Client: The target is a von Hippel-Lindau disease tumour suppressor beta domain-containing protein from Nitrospirillum, possibly just one domain: MKYQVLRRSIMRKFAFFCALAFPLLSASYASAQQCDNQQEPSPQTRVKSGLSLQNTTNSQINVLWAGFDGVLTHYTTLQPKQTADFVTYVGHIWYLEAFTPSGAVCLGPIRPVQASACKMKISLQGGDFAYEQQGCQVE

The starting antibody Fv, numbered sequentially along each chain, is: VH: EVQLVESGGGLVQPGGSLRLSCAASGFTLSTYFMHWVRQAPGKGLEWVASIDAEEGDTYYADSVKGRFTISADTSKNTAYLQMNSLRAEDTAVYYCARLELFPLDYWGQGTLVTVSS VL: DIQMTQSPSSLSASVGDRVTITCRASQRVEFQNGEAWYQQKPGKAPKLLIYSVSNLQSGVPSRFSGSRSGTDFTLTISSLQPEDFATYYCQQADDMSPLTFGQGTKVEIK

This is the structural model for those sequences.
């Protein structure tokens, strides 16, 4: 009796655990606070790249660039469900910021790592940023 | 406080030379592209030259190629424009400006160059 | 090179008027983050007003706004003030060189 219930419970938990393993979202640990205004500076490079952002959320997302002095500069705001493309350069440092009902959230640094665009699909999960990416270094 | 101060303008005869200076303060010049932009009397803005002091890359408008040389001395936090073979059409106020990601976010007050016999 | 054609070349307006200045690119500008507006008063250096089409530079009053429709970039002053009588220049920077400026628009007292 107890052994069969345990096996059934383990299989349900295992199946539930396997279903939870499908999400390959790595940003569940994003900070639940506003981006700090002072960051590592972007390097002054001219190797062209791009930043392609898809906002899948119902929130506005501020797109911030870390200046050559390390101060975050606002460059645009993505509306809910908006996709946008930006010129940037390899190694330049970007941040995303949103103000949700559960508080401010920050994602970054985001660095394009090659000449082809750094592509990101952005969502909110549990009040934190979650993302899929290609061609970016994201921490 | 970010400041840019140009100097070295003056009256010069055609075919003469001048060297303009742009002293930067409140930031490290080598971490920004620096530009010279000129404005002839009563006219609009015209880009002249650019420098990346960190990598040493330089760029020139066609109207000044071969005559003007942009340079920087990072130890003095100063950019320069060496102007040779000056012509009457080079008469202008010369501004230095700092390139942020895309805009020129800070400008000096300019220095007047007059090329006249 | 992208040419920027500014219109009008001059205008006369009264304090409180809504003023619109247009800058047209000679070809489609792929990057929305490369267009800027500058204000210049007589005897003074240009001052950055707007970067990346619609962002106000720090310290610029909210009566200034920028927008884009296709190849047309627009600077709007919603209620002209005495200190706004100046010449305005648009600029595009698709790369770090060459920089291309519009010809300027002089806003004068009517």
């Amino acid at each position: 009796m107890k052994y069969q219930v345990l096996r059934r419970s383990i299989m349900r938990k295992f199946a539930f655990f396997c279903a939870l393993a499908f999400p390959l979202l790595s940003a569940s640990y994003a900070s639940a606070q506003q981006c700090d205004n002072q960051q590592e500076p972007s390097p002054q490079t001219r190797v062209k790249s791009g930043l392609s952002l898809q906002n899948t959320t119902n929130s506005q997302i501020n797109v911030l660039w870390a200046g050559f002095d390390g101060v975050l500069t606002h460059y645009t705001t993505l509306q809910p469900k908006q996709t946008a493309d930006f010129v940037t350069y390899v190694g330049h440092i970007w941040y995303l910021e949103a103000f949700t009902p559960s508080g401010a959230v920050c994602l970054g640094p985001i660095r394009p790592v090659q000449a082809s665009a750094c592509k990101m699909k952005i969502s909110l999960q549990g009040g934190d940023f979650a993302y899929e990416q290609q061609g970016c270094q994201v921490e | 406080e970010v400041q840019l101060v140009e100097s070295g303008g003056g009256l010069v005869q055609p075919g003469g030379s001048l060297r303009l200076s742009c002293a930067a303060s409140g930031f490290t010049l080598s971490t920004y592209f620096m530009h010279w932009v000129r404005q002839a009397p009563g006219k609009g803005l015209e880009w002249v030259a650019s420098i990346d002091a960190e990598e040493g890359d330089t760029y020139y408008a066609d109207s000044v190629k071969g005559r003007f040389t942009i340079s920087a001395d990072t130890s003095k936090n100063t950019a320069y424009l060496q102007m040779n073979s000056l012509r009457a059409e080079d008469t202008a106020v010369y501004y230095c400006a700092r390139l942020e990601l895309f805009p020129l976010d800070y400008w000096g007050q300019g220095t007047l160059v007059t090329v006249s016999s | 090179d992208i040419q920027m054609t500014q219109s009008p070349s001059s205008l006369s307006a009264s304090v409180g008027d809504r003023v619109t200045i247009t800058c047209r690119a000679s070809q489609r500008v792929e990057f929305q983050n490369g267009e800027a507006w500058y204000q210049q008063k007589p005897g003074k250096a240009p001052k950055l007003l707007i970067y990346s089409v619609s962002n106000l530079q720090s310290g610029v009053p909210s009566r200034f706004s920028g927008s884009r429709s296709g190849t047309d970039f627009t600077l709007t002053i919603s209620s002209l003030q005495p200190e706004d009588f100046a010449t305005y220049y648009c600029q595009q920077a698709d790369d770090m060189s060459p920089l291309t400026f519009g010809q300027g628009t002089k806003v004068e007292i009517k």

Consultant: Every structure here, and every gain, loss or tie, is a computational estimate rather than a measurement.

Client: I'm tempted to skip the variant combining heavy-chain phenylalanine 102 to leucine, light-chain glutamine 32 to glutamate and light-chain proline 98 to arginine. Would I miss a better binder?

Consultant: Yes, it is predicted to bind better and becomes the incumbent. In CDR-L1, Gln32 only grazes target Phe86, whereas Glu32 rests against Ala84 and Phe86 and forms a backbone-to-backbone hydrogen bond with Asp85. Leu102 in CDR-H3 keeps the contact with target Val87, and position 98 in CDR-L3 makes no lasting contact either way. Light-chain Met96 also gains a backbone hydrogen bond to target Tyr89. Closer strand pairing may help, but no single replacement can take the credit.

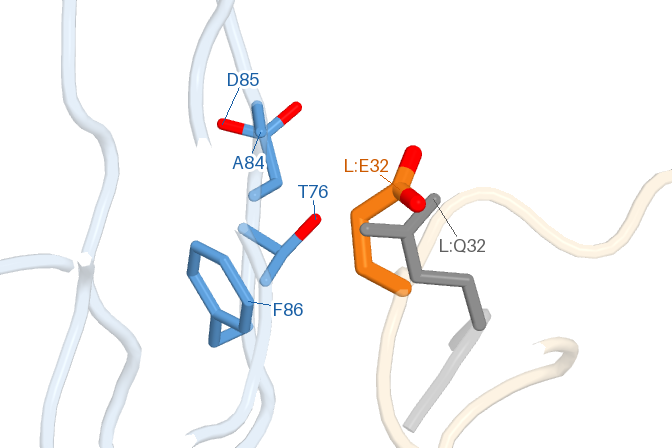
Light-chain glutamine 32 to glutamate near target Ala84, Asp85 and Phe86, with the old side chain gray, the new one orange and target residues blue. The close-ups each come from a single predicted structure, whose polar contacts are dashed; some don't hold up in repeat predictions, and the text doesn't count them.

Client: Compared with the incumbent, does heavy-chain leucine 101 to tryptophan improve binding?

Consultant: No, predicted binding falls sharply. Leu101 in CDR-H3 nestles among the target's Trp65, Tyr75 and Trp94, and with tryptophan no reliable complex emerges. This aromatic cluster probably suits a compact hydrophobic side chain better than a bulky double ring.

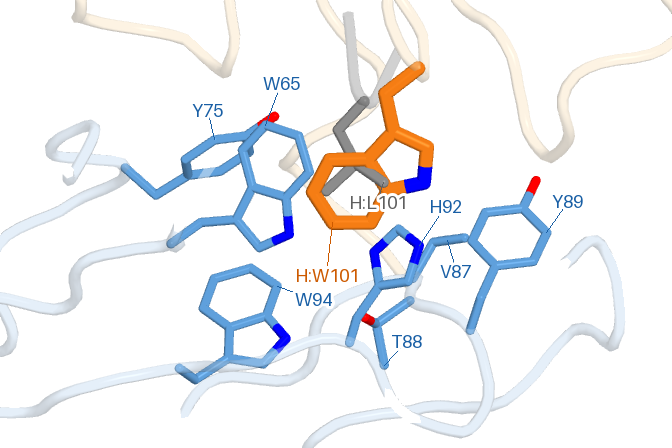
Heavy-chain leucine 101 to tryptophan among target Trp65, Tyr75, Tyr89 and Trp94.

Client: Could heavy-chain tyrosine 32 to isoleucine, with light-chain phenylalanine 31 to leucine and asparagine 33 to phenylalanine, weaken the interaction?

Consultant: Yes, it is expected to weaken it greatly. Tyr32 in CDR-H1 lies against target Phe68. In CDR-L1, Phe31 covers the target strand from Asp85 to Val87, while Asn33 touches Tyr75, Phe86 and Val87 and hydrogen-bonds to the Val87 backbone. The variant has no dependable placement, and this result alone cannot apportion the blame.

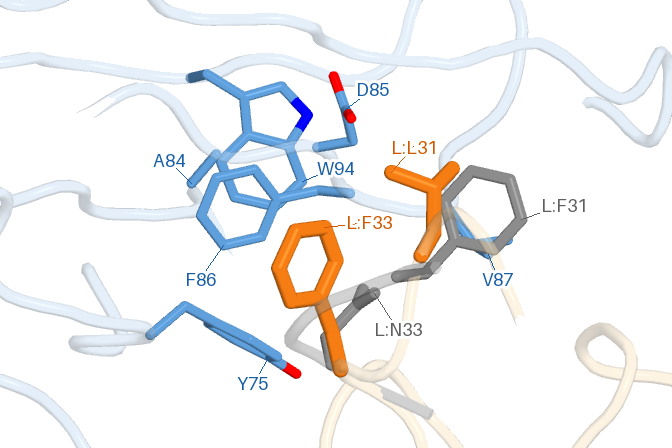
Light-chain asparagine 33 to phenylalanine and phenylalanine 31 to leucine, laid onto the incumbent's pose near target Tyr75, Phe86 and Val87.

Client: If I drop heavy-chain phenylalanine 33 to tyrosine, do I miss a better binder?

Consultant: No, predicted binding is about the same, so the incumbent stays. Phe33 in CDR-H1 leans on target Arg46, while Tyr33 leans on Gln44 in the same loop. One contact seems to be traded for another of similar worth.

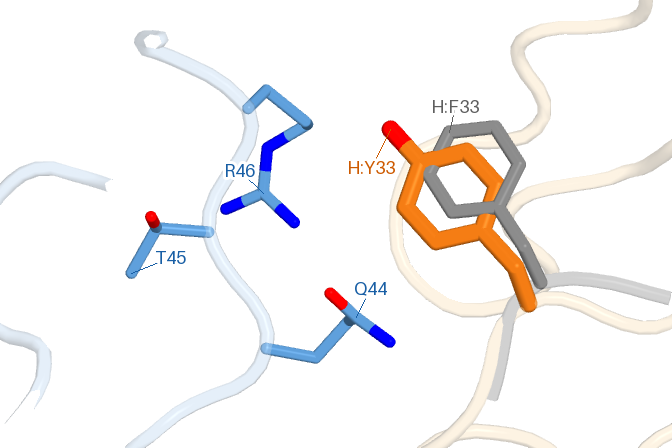
Heavy-chain phenylalanine 33 to tyrosine beside target Gln44, Thr45 and Arg46.

Client: Does light-chain asparagine 33 to aspartate bind better than the incumbent?

Consultant: No, it is predicted to be far worse, with no trustworthy binding arrangement. Aspartate is nearly the same shape, but it is charged and lacks the amide that can donate a hydrogen bond to the target's Val87 backbone. I infer that this spot beside target Tyr75 and Phe86 needs a neutral donor.

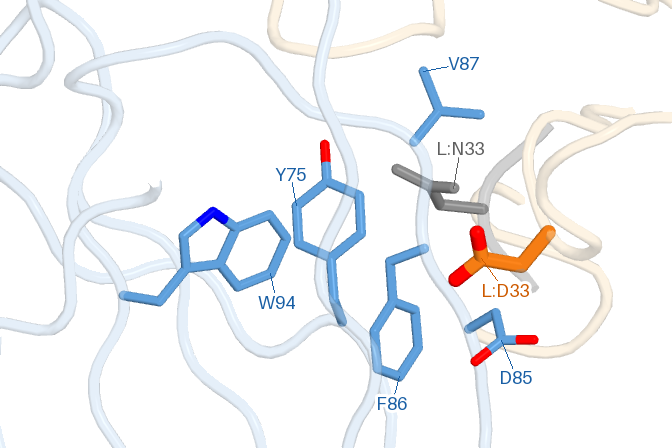
Light-chain asparagine 33 to aspartate near target Tyr75, Phe86 and Val87.

Client: Might light-chain phenylalanine 31 to tryptophan weaken binding?

Consultant: Yes, the prediction is weaker binding. Trp31 retains target Phe86 and Val87 but loses the contact that Phe31 makes with Asp85. The larger ring apparently fits this strand less well.

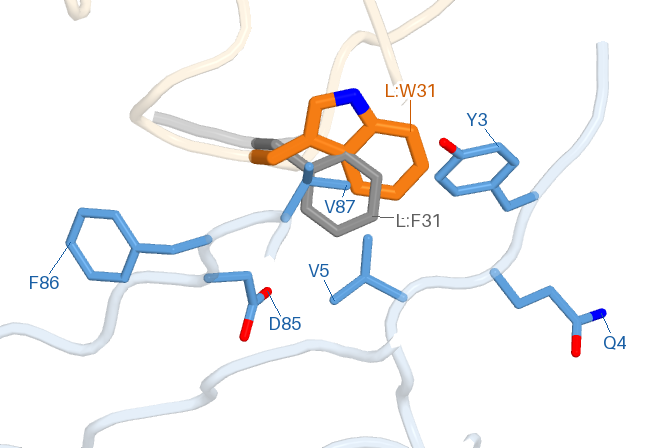
Light-chain phenylalanine 31 to tryptophan beside target Asp85, Phe86 and Val87.

Client: I'm tempted to drop heavy-chain aspartate 52 to glutamate with light-chain leucine 56 to glycine and aspartate 94 to tryptophan. Would I lose a better binder?

Consultant: No, drop it; computed binding declines steeply. Asp52 in CDR-H2 hydrogen-bonds to target Gln44 and forms a salt bridge with Arg46. Asp94 in CDR-L3 holds target Lys48 through a salt bridge and a backbone hydrogen bond, while Leu56 in CDR-L2 has no persistent contact. The variant cannot be placed with confidence. Lengthening one acid and removing the other may upset the charge pairing, though neither is tested alone.

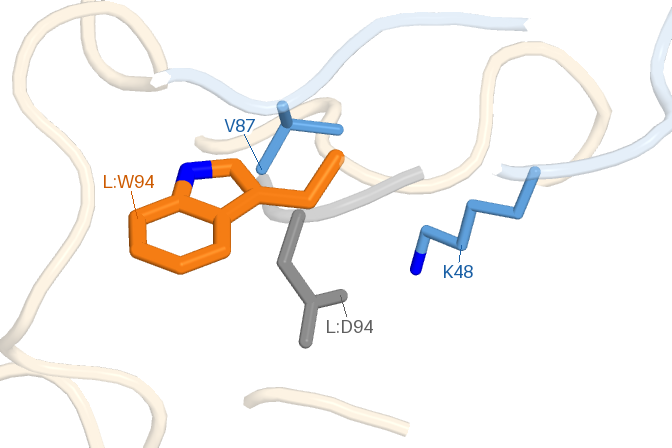
Light-chain aspartate 94 to tryptophan near target Lys48 and Val87.

Client: Against the incumbent, is binding improved by heavy-chain tyrosine 32 to leucine and glutamate 54 to tryptophan, plus light-chain serine 52 to glycine?

Consultant: No, it is predicted to be much weaker, and the complex becomes uncertain. The replacements remove the ring that meets target Phe68, add bulk in CDR-H2 where Glu54 only brushes target Gln44, and delete the CDR-L2 serine side chain where the binder touches target Tyr75 and hydrogen-bonds to its backbone. Any of these could contribute.

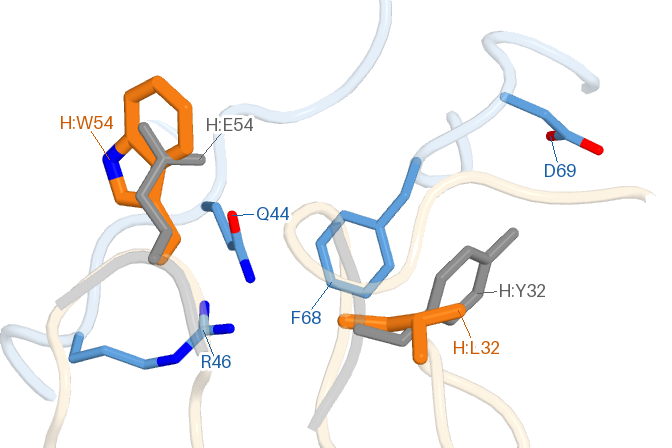
Heavy-chain tyrosine 32 to leucine and glutamate 54 to tryptophan, laid onto the incumbent's pose near target Gln44, Arg46 and Phe68.

Client: Could heavy-chain phenylalanine 33 to tryptophan weaken the interaction?

Consultant: Unlikely; it is predicted to strengthen it, and this becomes the incumbent, with the earlier three replacements retained. Trp33 gives up phenylalanine's contact with target Arg46 and only skims Gln44, while heavy-chain Asp57 now settles against Arg46. The benefit may be indirect, since tryptophan's own contacts don't explain it.

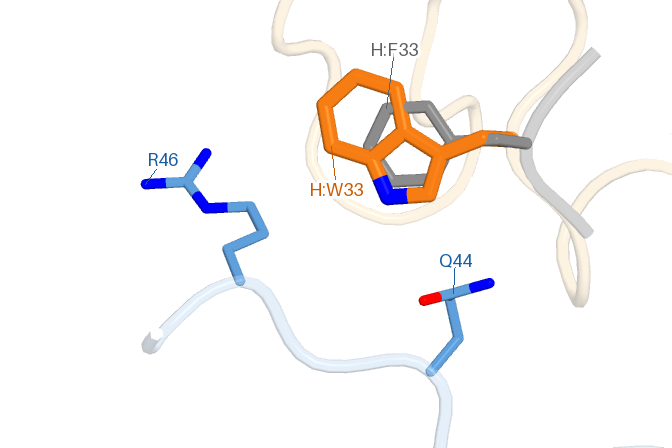
Heavy-chain phenylalanine 33 to tryptophan beside target Gln44 and Arg46.

Client: Would I miss a better binder by skipping heavy-chain leucine 101 to phenylalanine with light-chain phenylalanine 31 to leucine and asparagine 55 to serine?

Consultant: No, predicted binding is far poorer. Phe101 keeps leucine's aromatic neighbours and adds target Thr88 and His92, but loses a backbone hydrogen bond to Tyr75. Leu31 retains only target Val87. In CDR-L2, Asn55 hydrogen-bonds to target His74 and the Tyr75 backbone, whereas the shorter serine hardly reaches them. Light-chain Asp95 gains contact with target Lys48 but loses its hydrogen bond to Tyr89. The extra packing apparently cannot offset the combined losses.

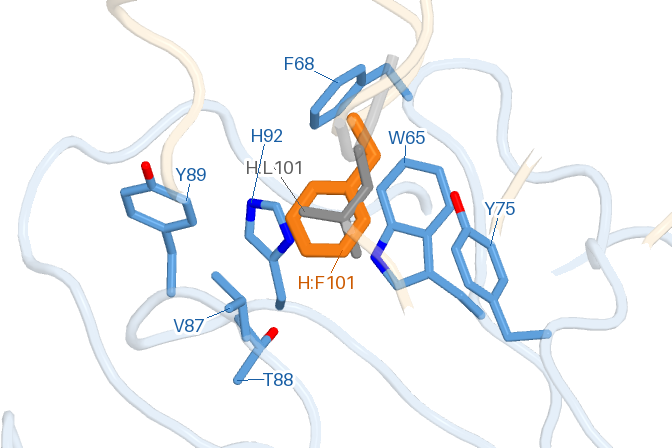
Heavy-chain leucine 101 to phenylalanine among target Trp65, Tyr75, Thr88, Tyr89 and His92.

Client: Do heavy-chain glutamate 100 to glycine and proline 103 to tyrosine, with light-chain methionine 96 to leucine, improve on the incumbent?

Consultant: No, modelled binding drops greatly, and no convincing complex forms. In CDR-H3, Glu100 lies against target Trp65, though near the like-charged Asp69, and Pro103 grazes Tyr75. Met96 in CDR-L3 touches target Phe68 and Tyr89. Any relief of repulsion may be outweighed by a looser CDR-H3 or by poorer packing from the branched leucine.

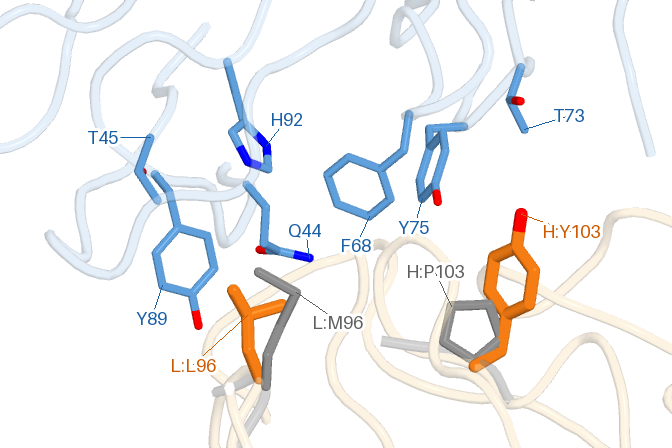
Light-chain methionine 96 to leucine and heavy-chain proline 103 to tyrosine, laid onto the incumbent's pose near target Phe68, Tyr75 and Tyr89.

Client: Could light-chain asparagine 33 to phenylalanine, on its own, weaken binding?

Consultant: Yes, severely, according to the prediction, which finds no reliable fit. The ring adds bulk beside target Tyr75 and Phe86 and cannot hydrogen-bond to the Val87 backbone. Together with the aspartate result, this points to a need for a small, neutral donor. This replacement could also suffice to explain the earlier triple variant containing it.

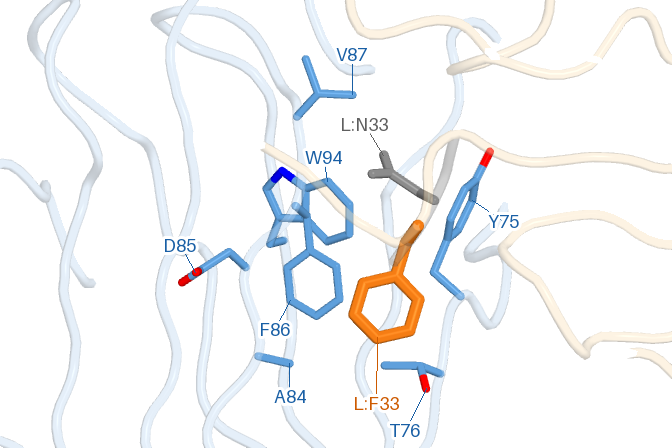
Light-chain asparagine 33 to phenylalanine near target Tyr75, Phe86 and Val87.

Client: I'm inclined to drop heavy-chain aspartate 52 to serine, leucine 101 to aspartate and proline 103 to glycine. Would that cost me a better binder?

Consultant: No, that variant is predicted to bind far worse, and its position on the target is unresolved. In this incumbent, Asp52 and Pro103 touch the target only lightly, but Leu101 sits among target Trp65, Tyr75, Tyr89 and Trp94. Putting a charge there is my main suspect, although glycine may also loosen the loop.

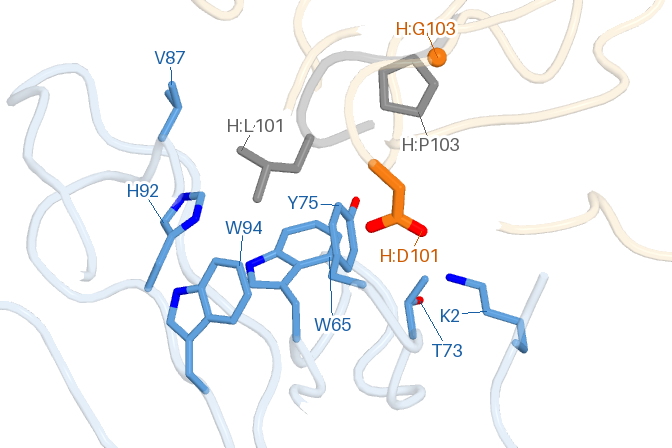
Heavy-chain leucine 101 to aspartate and proline 103 to glycine, laid onto the incumbent's pose near target Trp65, Tyr75 and Trp94.

Client: Does light-chain phenylalanine 31 to leucine alone bind better than the incumbent?

Consultant: No, predicted binding declines. Leu31 keeps target Asp85 and Val87 but loses Phe86, and a new salt bridge between heavy-chain Glu55 and target Arg46 does not compensate. Since tryptophan also falls short, phenylalanine seems the best size and shape to span this strand.

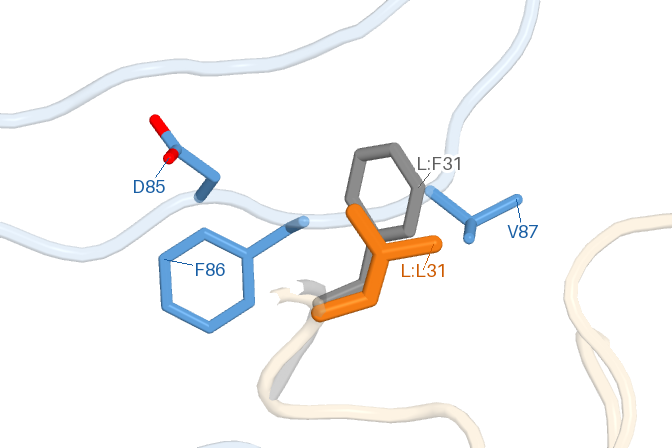
Light-chain phenylalanine 31 to leucine beside target Asp85, Phe86 and Val87.

Client: Might light-chain tyrosine 51 to phenylalanine weaken the interaction?

Consultant: Yes, it is expected to. This framework position stays against target Thr73 and Tyr75, but without the hydroxyl it loses its hydrogen bond to the His74 backbone. That bond is the likely difference.

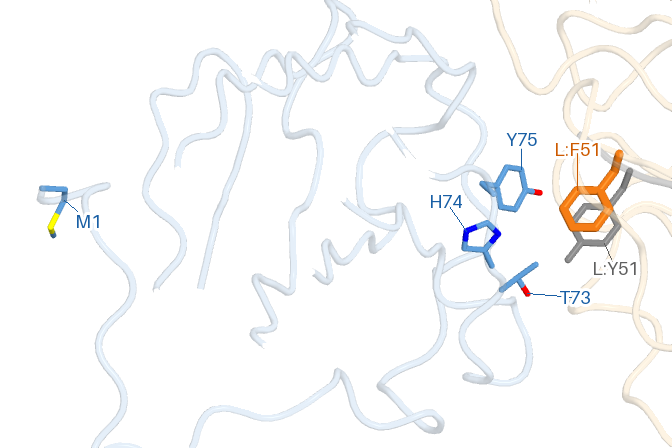
Light-chain tyrosine 51 to phenylalanine near target Thr73, His74 and Tyr75.

Client: Which design comes out best overall?

Consultant: The one carrying heavy-chain Trp33 and Leu102 with light-chain Glu32 and Arg98. It is predicted to bind far better than the start, with moderate confidence in the modelled interface: VH: EVQLVESGGGLVQPGGSLRLSCAASGFTLSTYWMHWVRQAPGKGLEWVASIDAEEGDTYYADSVKGRFTISADTSKNTAYLQMNSLRAEDTAVYYCARLELLPLDYWGQGTLVTVSS VL: DIQMTQSPSSLSASVGDRVTITCRASQRVEFENGEAWYQQKPGKAPKLLIYSVSNLQSGVPSRFSGSRSGTDFTLTISSLQPEDFATYYCQQADDMSRLTFGQGTKVEIK

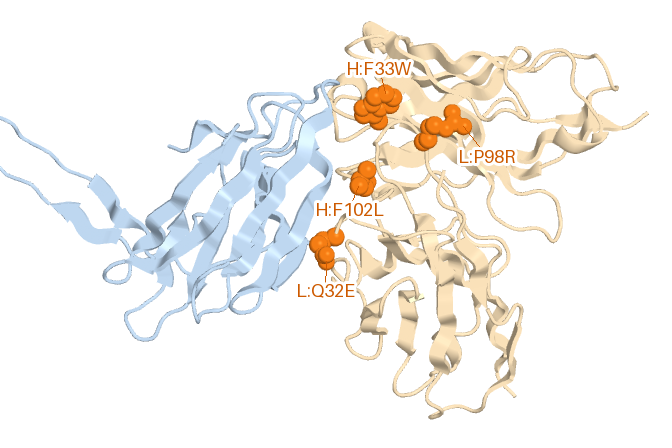
The final complex, with the target pale blue, the binder pale orange and side chains that differ from the start as orange spheres.

Client: So what does this target want from a binder?

Consultant: The predictions favor a compact hydrophobic residue, leucine, at heavy-chain 101, among target Trp65, Tyr75, Tyr89 and Trp94. Along the target's Asp85 to Val87 strand, they favor light-chain Phe31 for packing and Asn33 for backbone hydrogen bonding. At target His74 and Tyr75, the hydroxyl of light-chain Tyr51 appears to matter, and tryptophan is the preferred ring at heavy-chain 33.

Other features are supported only by combined replacements or modelled contacts: light-chain Glu32 pairing with the strand, light-chain Ser52 and Asn55 bonding to the target's Tyr75 backbone, heavy-chain Tyr32 and light-chain Met96 against target Phe68, and acidic residues facing target Arg46 and Lys48.

The predictions argue against tryptophan, and probably charge, at heavy-chain 101, an acid or a ring at light-chain 33, resizing light-chain Phe31, and giving up hydrogen bonds to the target's strand backbones.